# Mutating a helical minibinder against the DNAJC16 thioredoxin domain

The target is the thioredoxin domain of human DnaJ homolog subfamily C member 16 (DNAJC16).

Target sequence: FYFDESFFHFPFNSERRDSIDEKYLLHFSHYVNEVVPDSFKKPYLIKITSDWCFSCIHIEPVWKEVIQELEELGVGIGVVHAGYERRLAHHLGAHSTPSILGIINGKISFFHNAVVRENLRQFVESLLP

Starting minibinder, 70 residues: SEVELFKEFSKQFLKSFKKMKKDGVSEKELMELLKDAVKDNLKYVKSVKDPKLRKIHMKILMDMVKAALA

Predicted starting complex, target first:
């Protein structure tokens, strides 16, 4: 079991907040203007995460592995930081971190299983028509 | 070990929490952050299956909260 050392630096420090997941980070405007419309063409898998959450660190290796595979299959990937984008996290219906959800045709579905490769893959497949 | 990793997480959380306090983050925002941290990490602690390890993780979490409130 491995933790990325960057997760031991606190979340509201600008040096850390975007260092690992920057290309997937969503702001509210990105969600509304880009993700929701694009979800009519392809499914999105979104993780809502924080730096105050030990489980968020724990699942990170599995998440990184899975999203590489899914992105190659045409799945959109997003990450929402519950501290920096508190309004977006709340809008999406997340009450705790980590939370994982799918979006297809603008419709949100929450993932409720253990965060493992097979469960995430099955979840994304379940979103497809 | 997971116990050692959770202890290290707790230490880093406290370091960051203390820095935010020094940097002038409001008491209200600090308490909301602490509340969120407890909620999310309590979920983790309750998921630890071995009762002996679960007790150890709970003590780490509670000690973190006490130190944050000191």
């Amino acid at each position: 079991f491995y933790f990325d050392e960057s997760f031991f630096h606190f979340p509201f420090n600008s040096e850390r907040r975007d260092s690992i997941d920057e290309k997937y980070l969503l702001h509210f405007s990105h969600y509304v203007n880009e993700v929701v419309p694009d979800s009519f063409k392809k499914p999105y898998l979104i993780k809502i995460t924080s730096d105050w959450c030990f489980s968020c660190i724990h699942i990170e290796p599995v998440w990184k592995e899975v999203i590489q595979e899914l992105e190659e299959l045409g799945v959109g990937i997003g990450v929402v930081h519950a501290g920096y984008e508190r309004r977006l996290a709340h809008h999406l219906g997340a009450h705790s971190t980590p939370s994982i959800l799918g979006i297809i045709n603008g419709k949100i579905s929450f993932f409720h299983n253990a965060v493992v490769r097979e469960n995430l893959r099955q979840f994304v497949e379940s979103l497809l028509p | 070990s997971e116990v050692e990793l959770f202890k290290e997480f707790s230490k880093q959380f406290l370091k960051s929490f203390k820095k935010m306090k020094k940097d002038g983050v409001s008491e209200k925002e600090l308490m909301e952050l602490l509340k969120d941290a407890v909620k999310d990490n309590l979920k983790y602690v309750k998921s630890v299956k071995d009762p002996k390890l679960r007790k150890i993780h709970m003590k780490i979490l509670m000690d973190m909260v006490k130190a944050a409130l000191a």

The site on the target centres on a hydrophobic stretch made of Trp52, Cys53, Phe54 and Ile57, followed by His58. Around it lie Arg86, the more polar loop from His95 to Pro98, and an N-terminal segment rich in phenylalanine.

The binder starts with two helices on this surface. From helix 1, Leu5, Phe6 and Phe9 meet target Phe54, while Phe9 and Phe13 touch target Trp52. From helix 2, Leu33 and Ala37 also lie against that tryptophan, and Lys39, Asp40 and Lys43 hydrogen-bond to the target's polar loop.

All structures here are computed, and every statement about binding comes from a prediction of the interface, not from a measurement. Each round mutates the baseline, meaning the best design so far.

## Round 1: Ser16His + Ile60Leu

The predicted annotation for Ser16His + Ile60Leu is affinity-reducing. In helix 1, binder His16 keeps the serine's contact with target Phe10 and adds Pro11, while binder position 60, in helix 3, stays off the interface. Binder Leu33 loses touch with target Trp52, a possible cost that cannot be assigned to either mutation. Neither is kept.

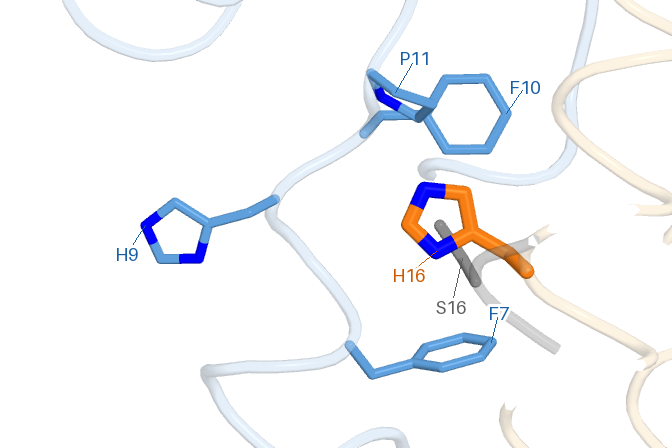
Ser16His near target Phe10 and Pro11, with the old side chain in gray, the new one in orange and target residues in blue. These views use one predicted model apiece and draw its polar contacts as dashes; the text follows the consensus of the predictions, so the two can differ.

## Round 2: Ser16Ile + Val38Ile + Leu53Asp

Ser16Ile + Val38Ile + Leu53Asp probably impairs binding, as modelled. Binder Ile16 reaches target Phe7 and Phe12 as well as Phe10, and the other two positions have no lasting contact before or after. However, binder Asp40 and Lys43 lose their hydrogen bonds to target Trp52 and Ser96, respectively, which may outweigh the added packing. The starting design remains the baseline.

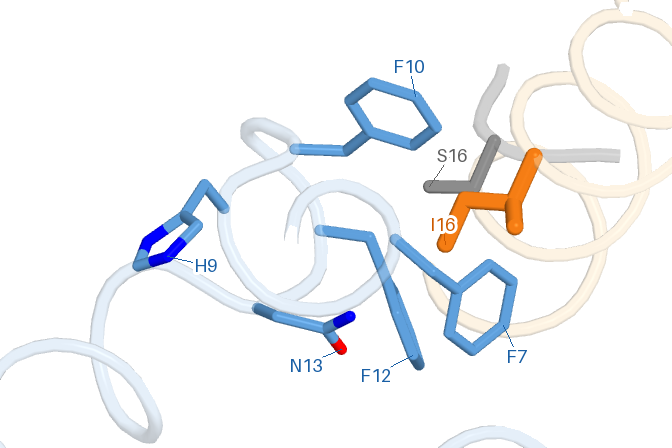
Ser16Ile with target Phe7, Phe10 and Phe12.

## Round 3: Gln12Lys + Tyr44Trp

The likely effect of Gln12Lys + Tyr44Trp is that predicted binding gets neither stronger nor weaker. Binder Gln12 only grazes target Phe8, whereas Lys12 lies against target Phe1 and Phe3 in a shifted pose. The larger ring at binder position 44 keeps target Phe54 and adds Ser55, but binder Lys43 loses its bond to target Ser96. Gains and losses may cancel, and the baseline stands.

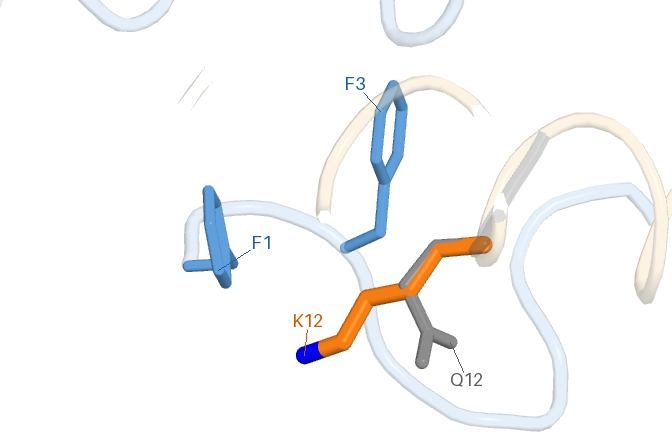
Gln12Lys beside target Phe1 and Phe3, with the old binder overlaid on the new pose.

## Round 4: Glu2Met

The computed annotation for Glu2Met is affinity-enhancing. At the start of helix 1, binder Glu2 rests against target His58 alone, while Met2 covers both His58 and Phe54. A flexible, uncharged side chain plausibly suits the edge of this aromatic patch better than a carboxylate, which is costly to withdraw from water. Met2 enters the baseline.

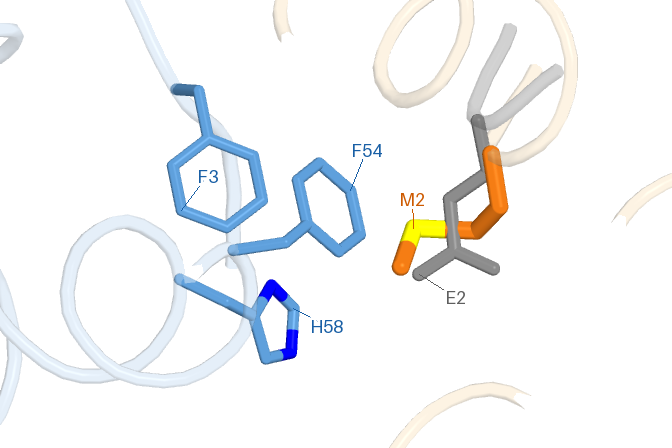
Glu2Met with target Phe3, Phe54 and His58.

## Round 5: Glu8Lys + Asp40Leu

Glu8Lys + Asp40Leu is expected to impair binding. Binder position 8 has no stable contact in either form. Binder Asp40, in helix 2, hydrogen-bonds to target Trp52 and to both the side chain and backbone of Thr97. Leucine cannot replace these bonds and touches only target Ser96. The pose shifts and binder Lys39 lets go of the target His95 backbone, so lost polar anchoring is a plausible cause. Both mutations are dropped.

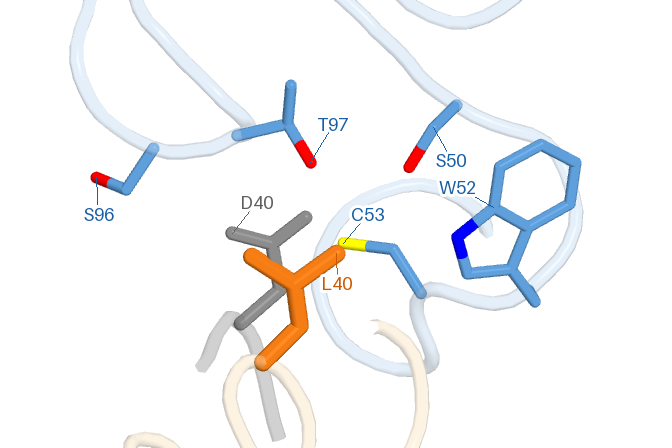
Asp40Leu among target Trp52, Ser96 and Thr97.

## Round 6: Ser16His

Ser16His alone likely leaves predicted binding neither stronger nor weaker. In a shifted pose, binder His16 trades target Phe10 for a hydrogen bond to Glu5 and packing against Glu5, Phe8 and Ser14. Binder Asp36 loses its salt bridge to target Arg86, perhaps offsetting the gain. The histidine's partners differ from those in round 1, hinting that the target's N-terminal segment offers it no fixed pocket. Ser16 stays.

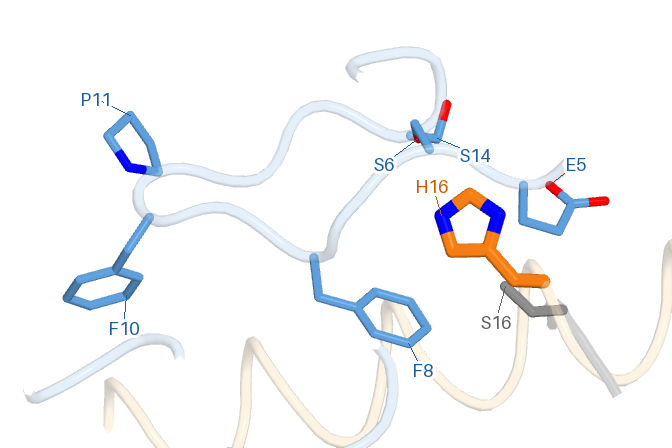
Ser16His with target Glu5, Phe8, Phe10 and Ser14.

## Round 7: Gln12Glu + Lys43Ala

The predicted annotation for Gln12Glu + Lys43Ala is affinity-reducing. Binder Glu12 settles against target Phe12, where the glutamine only brushes the N-terminal segment. Binder Ala43 lacks the reach and the amino group with which lysine bonds to target Ser96. That lost link to the loop may explain the result, though the pair does not isolate it. The baseline is unchanged.

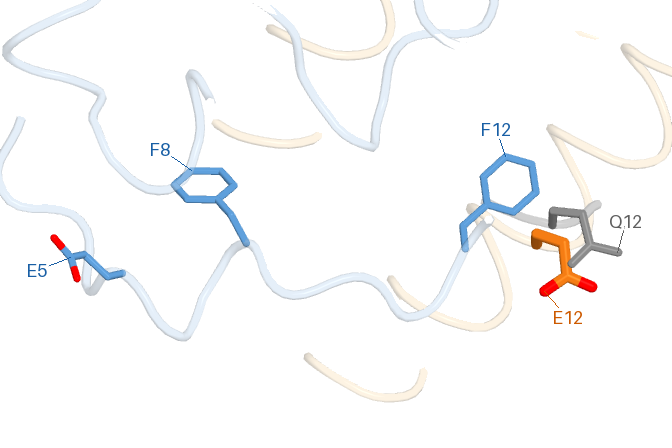
Gln12Glu near target Glu5, Phe8 and Phe12.

## Round 8: Met2Glu + Leu33Glu + Ile60Arg

Met2Glu + Leu33Glu + Ile60Arg probably impairs modelled binding severely. Binder Glu2 reverses the mutation from round 4, although here it still touches target Phe54 and hydrogen-bonds to His58. Binder Glu33 leaves target Trp52 for Phe7 and Phe10 as the pose moves, and binder Arg60 stays clear of the target. Replacing three hydrophobic residues with charges may harm both the interface and the binder's own packing. None is retained.

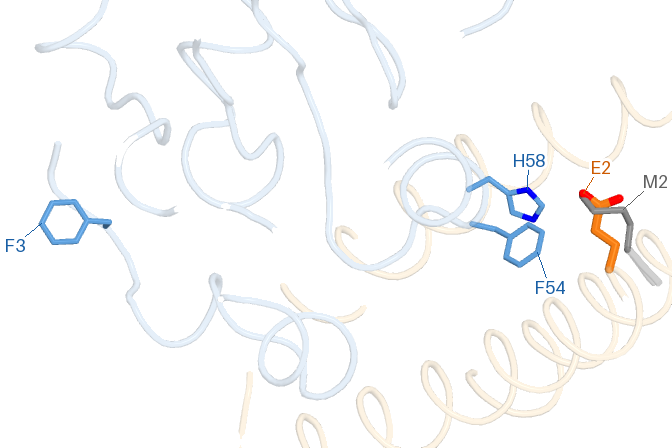
Met2Glu beside target Phe3, Phe54 and His58.

## Round 9: Leu5Glu + Asp40Gln

The expected effect of Leu5Glu + Asp40Gln is that binding stays about the same. Binder Glu5 gives up target Phe3, keeps Phe54 and gains a hydrogen bond to His58. Of the aspartate's contacts, binder Gln40 retains only the bond to the target Thr97 backbone, in a shifted pose. That bond, absent with leucine, may soften the loss, or the new bond from position 5 may compensate. The baseline holds.

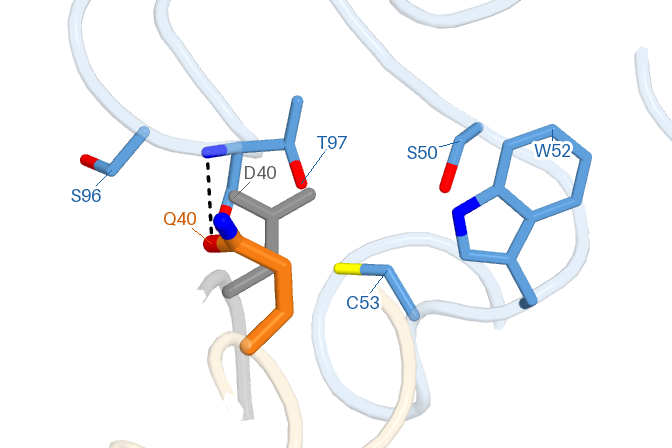
Asp40Gln with target Trp52, Ser96 and Thr97.

## Round 10: Phe6Ile + Phe9Met + Leu33Glu

The computed annotation for Phe6Ile + Phe9Met + Leu33Glu is affinity-reducing. Binder Ile6 no longer reaches target Phe54, and binder Met9 keeps Phe54 but loses target Trp52, Cys53 and Ile57. The binder adopts a different pose, in which its Glu33 forms a salt bridge with target Arg86 and a hydrogen bond to Ser50. These polar gains apparently cannot replace the packing of the aromatic rings, and the set is discarded.

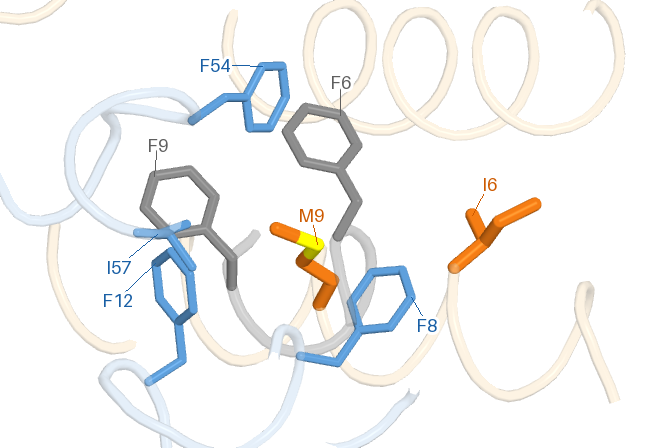
Phe9Met and Phe6Ile near target Phe8, Phe12, Phe54 and Ile57, with the old binder overlaid on the new pose.

## Round 11: Ser16Ala + Leu33Phe + Ala37Val

Ser16Ala + Leu33Phe + Ala37Val probably improves binding, as modelled. Binder position 16 switches from target Phe10 to Trp52, and binder positions 33 and 37 keep that tryptophan with larger side chains. Binder Gln12 joins them, while binder Asp40 moves a hydrogen bond from target Trp52 to Ser50. A snugger nonpolar pocket around the indole is a reasonable explanation, though no single mutation can take the credit. All three enter the baseline.

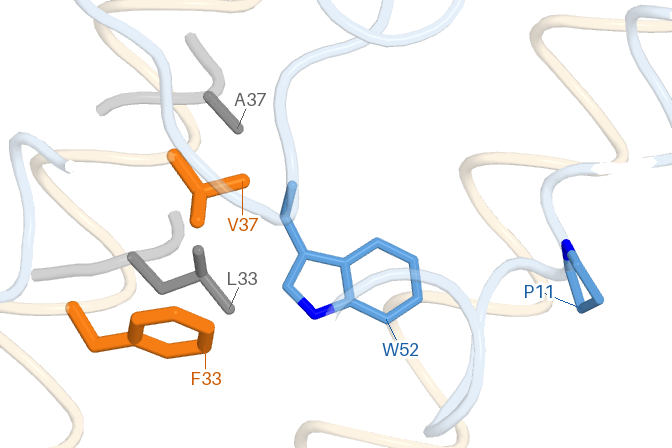
Leu33Phe and Ala37Val with target Pro11 and Trp52.

## Round 12: Leu5Lys + Glu32Ile

The likely effect of Leu5Lys + Glu32Ile is that predicted binding gets slightly stronger. Binder Lys5 preserves the contact with target Phe54, adds Phe8 and hydrogen-bonds to the Asp4 backbone, as befits a long aliphatic chain with a polar tip. Binder position 32 goes from no stable contact to grazing target Arg86. Either mutation could supply the small gain, and both carry forward.

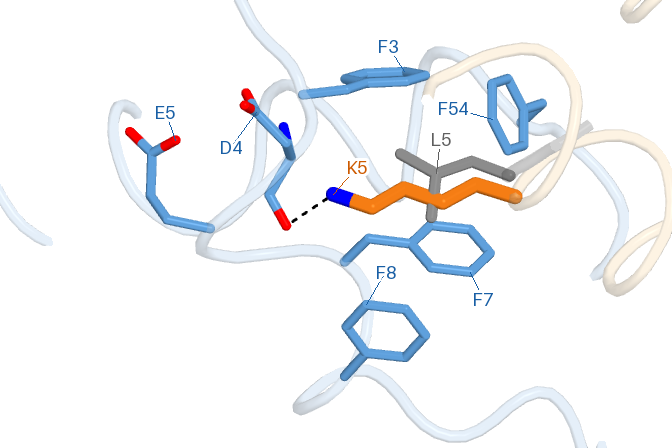
Leu5Lys among target Asp4, Phe8 and Phe54.

## Round 13: Lys43Gln

The predicted annotation for Lys43Gln is affinity-reducing. In the baseline, binder Lys43 bonds to both target Ser96 and the Pro98 backbone, but the shorter, neutral glutamine holds only Ser96. The pose shifts, and binder Asp36 loses its salt bridge to target Arg86. This lone mutation suggests that lysine's length or charge helps seat helix 2 on the loop. Lys43 stays.

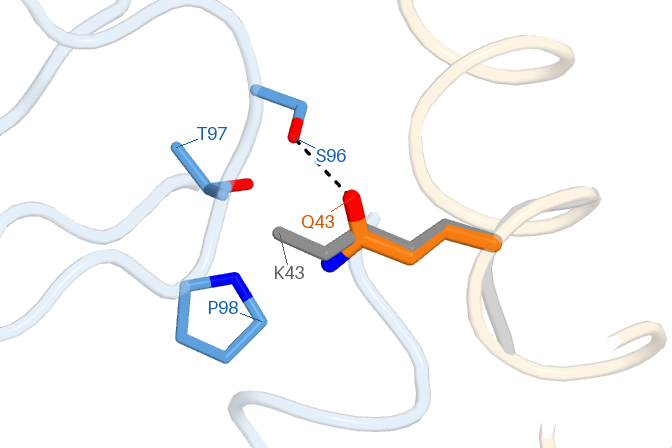
Lys43Gln beside target Ser96, Thr97 and Pro98, with the old binder overlaid on the new pose.

## Round 14: Lys5Leu + Phe9Ile + Asp23Asn

Lys5Leu + Phe9Ile + Asp23Asn is expected to impair binding by a large margin. Binder Leu5 gives up target Asp4 and Phe8, binder Ile9 loses target Cys53 and Phe54, and the pose moves. Binder position 23 remains off the interface. A branched isoleucine seems unable to span the patch as a phenyl ring does, although the mutation at position 5 may share the blame. The baseline stands.

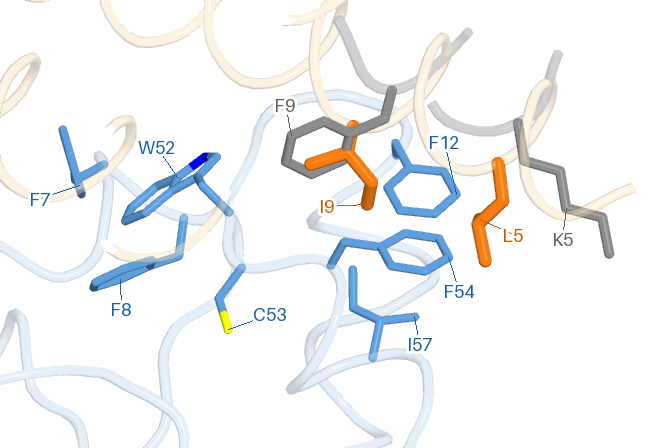
Phe9Ile and Lys5Leu with target Phe8, Trp52, Cys53, Phe54 and Ile57.

## Round 15: Met2Glu + Lys5Leu + Leu53Asp

The likely effect of Met2Glu + Lys5Leu + Leu53Asp is that computed binding gets weaker. Binder Glu2 hydrogen-bonds to target His58 but leaves Phe54, and binder Leu5 retains only target Phe54. Binder position 53, in helix 3, has no lasting target partner either way. The pose shifts, consistent with a looser grip at the start of helix 1. Nothing is carried forward.

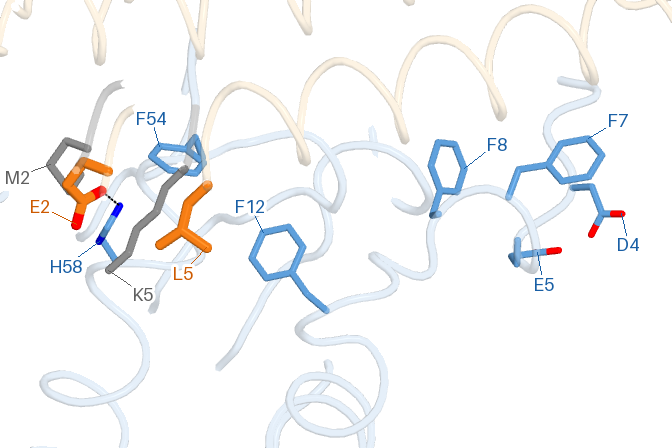
Lys5Leu and Met2Glu near target Asp4, Phe8, Phe54 and His58.

## Round 16: Met2Glu + Lys5Leu + Phe33Ile

The modelled annotation for Met2Glu + Lys5Leu + Phe33Ile is affinity-reducing. Binder Glu2 again holds target His58 without Phe54, and binder Leu5 exchanges target Asp4 and Phe8 for Phe1. Binder Ile33 falls short of target Trp52, which the phenylalanine reaches. Thinner packing on both central aromatic residues may account for the decline, and the baseline is kept.

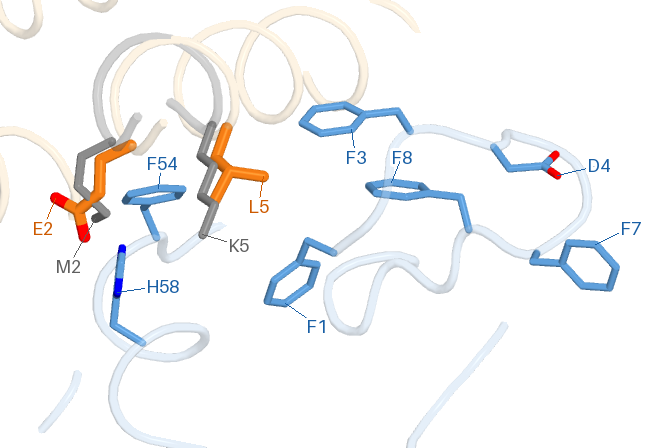
Lys5Leu and Met2Glu with target Phe1, Asp4, Phe54 and His58.

## Round 17: Asp40Lys

Asp40Lys probably makes little difference to predicted binding. Binder Lys40 leaves target Thr97 and Cys53, keeps a hydrogen bond to Ser50, and gains a bond to the Asp51 backbone and a salt bridge with Glu5. In the shifted pose, binder Asp36, Lys39 and Lys43 also lose polar contacts. The new partners seem to compensate, so a negative charge does not appear essential here. Asp40 stays.

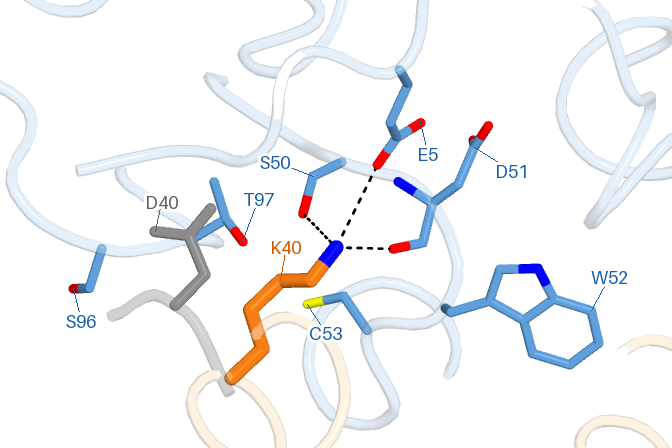
Asp40Lys among target Glu5, Ser50, Asp51 and Thr97.

## Round 18: Gln12Glu + Met20Lys

The expected effect of Gln12Glu + Met20Lys is that binding gets neither stronger nor weaker. Binder Glu12 lies against target Phe12 and Trp52 just as the similarly shaped glutamine does, and binder position 20 stays out of contact. New hydrogen bonds from the binder's Met2 backbone to target Tyr2 and from binder Glu8 to target His9 bring no evident net benefit. The baseline is unchanged.

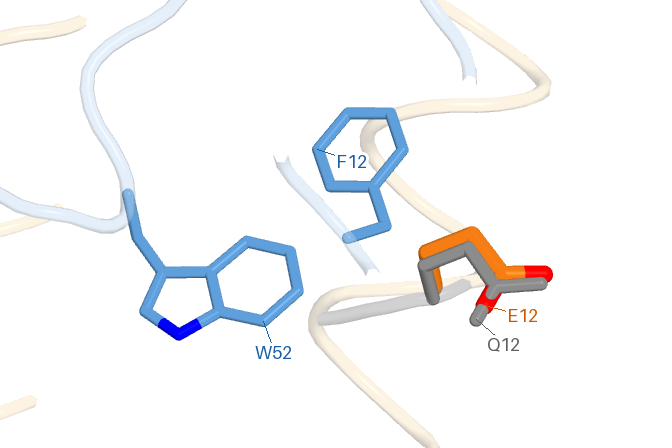
Gln12Glu beside target Phe12 and Trp52.

## The final design

The best design is the baseline set in round 12, carrying Glu2Met + Leu5Lys + Ser16Ala + Glu32Ile + Leu33Phe + Ala37Val. It is predicted to bind far better than the starting design, and its interface is modelled with confidence.

Final sequence: SMVEKFKEFSKQFLKAFKKMKKDGVSEKELMIFLKDVVKDNLKYVKSVKDPKLRKIHMKILMDMVKAALA

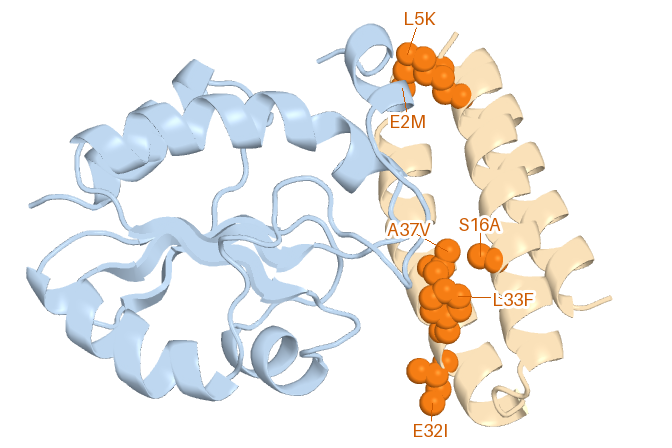
The whole final complex, with the target in pale blue, the binder in pale orange and side chains that differ from the start as orange spheres.

## What this target wants from a binder

The predictions favor close hydrophobic packing around target Trp52 and Phe54. Binder Phe9 spans both, and designs that replace its ring fare worse, though always alongside other mutations. Binder Phe13, Ala16, Phe33 and Val37 surround the tryptophan, while binder Met2, Lys5, Phe6 and Tyr44 cover the phenylalanine. Methionine is preferred to glutamate at position 2, and the case for lysine at position 5 is more modest.

Beside this core, the predictions favor polar side chains on helix 2. Binder position 43 does best with lysine, which reaches target Ser96 and Pro98. Binder position 40 appears to need hydrogen bonding more than a particular charge. Binder Asp36 pairs with target Arg86, and binder Lys39 and Asn41 bond to the target backbone, although these three are untested by mutation.

The predictions argue against glutamate at binder position 2 and shorter side chains at 43. On evidence from combined mutations, they also disfavor non-aromatic residues at 6 and 9, glutamate or isoleucine at 33, and leucine at 40. Extra contacts with the target's N-terminal segment change from model to model and are, by themselves, a poor guide to predicted affinity.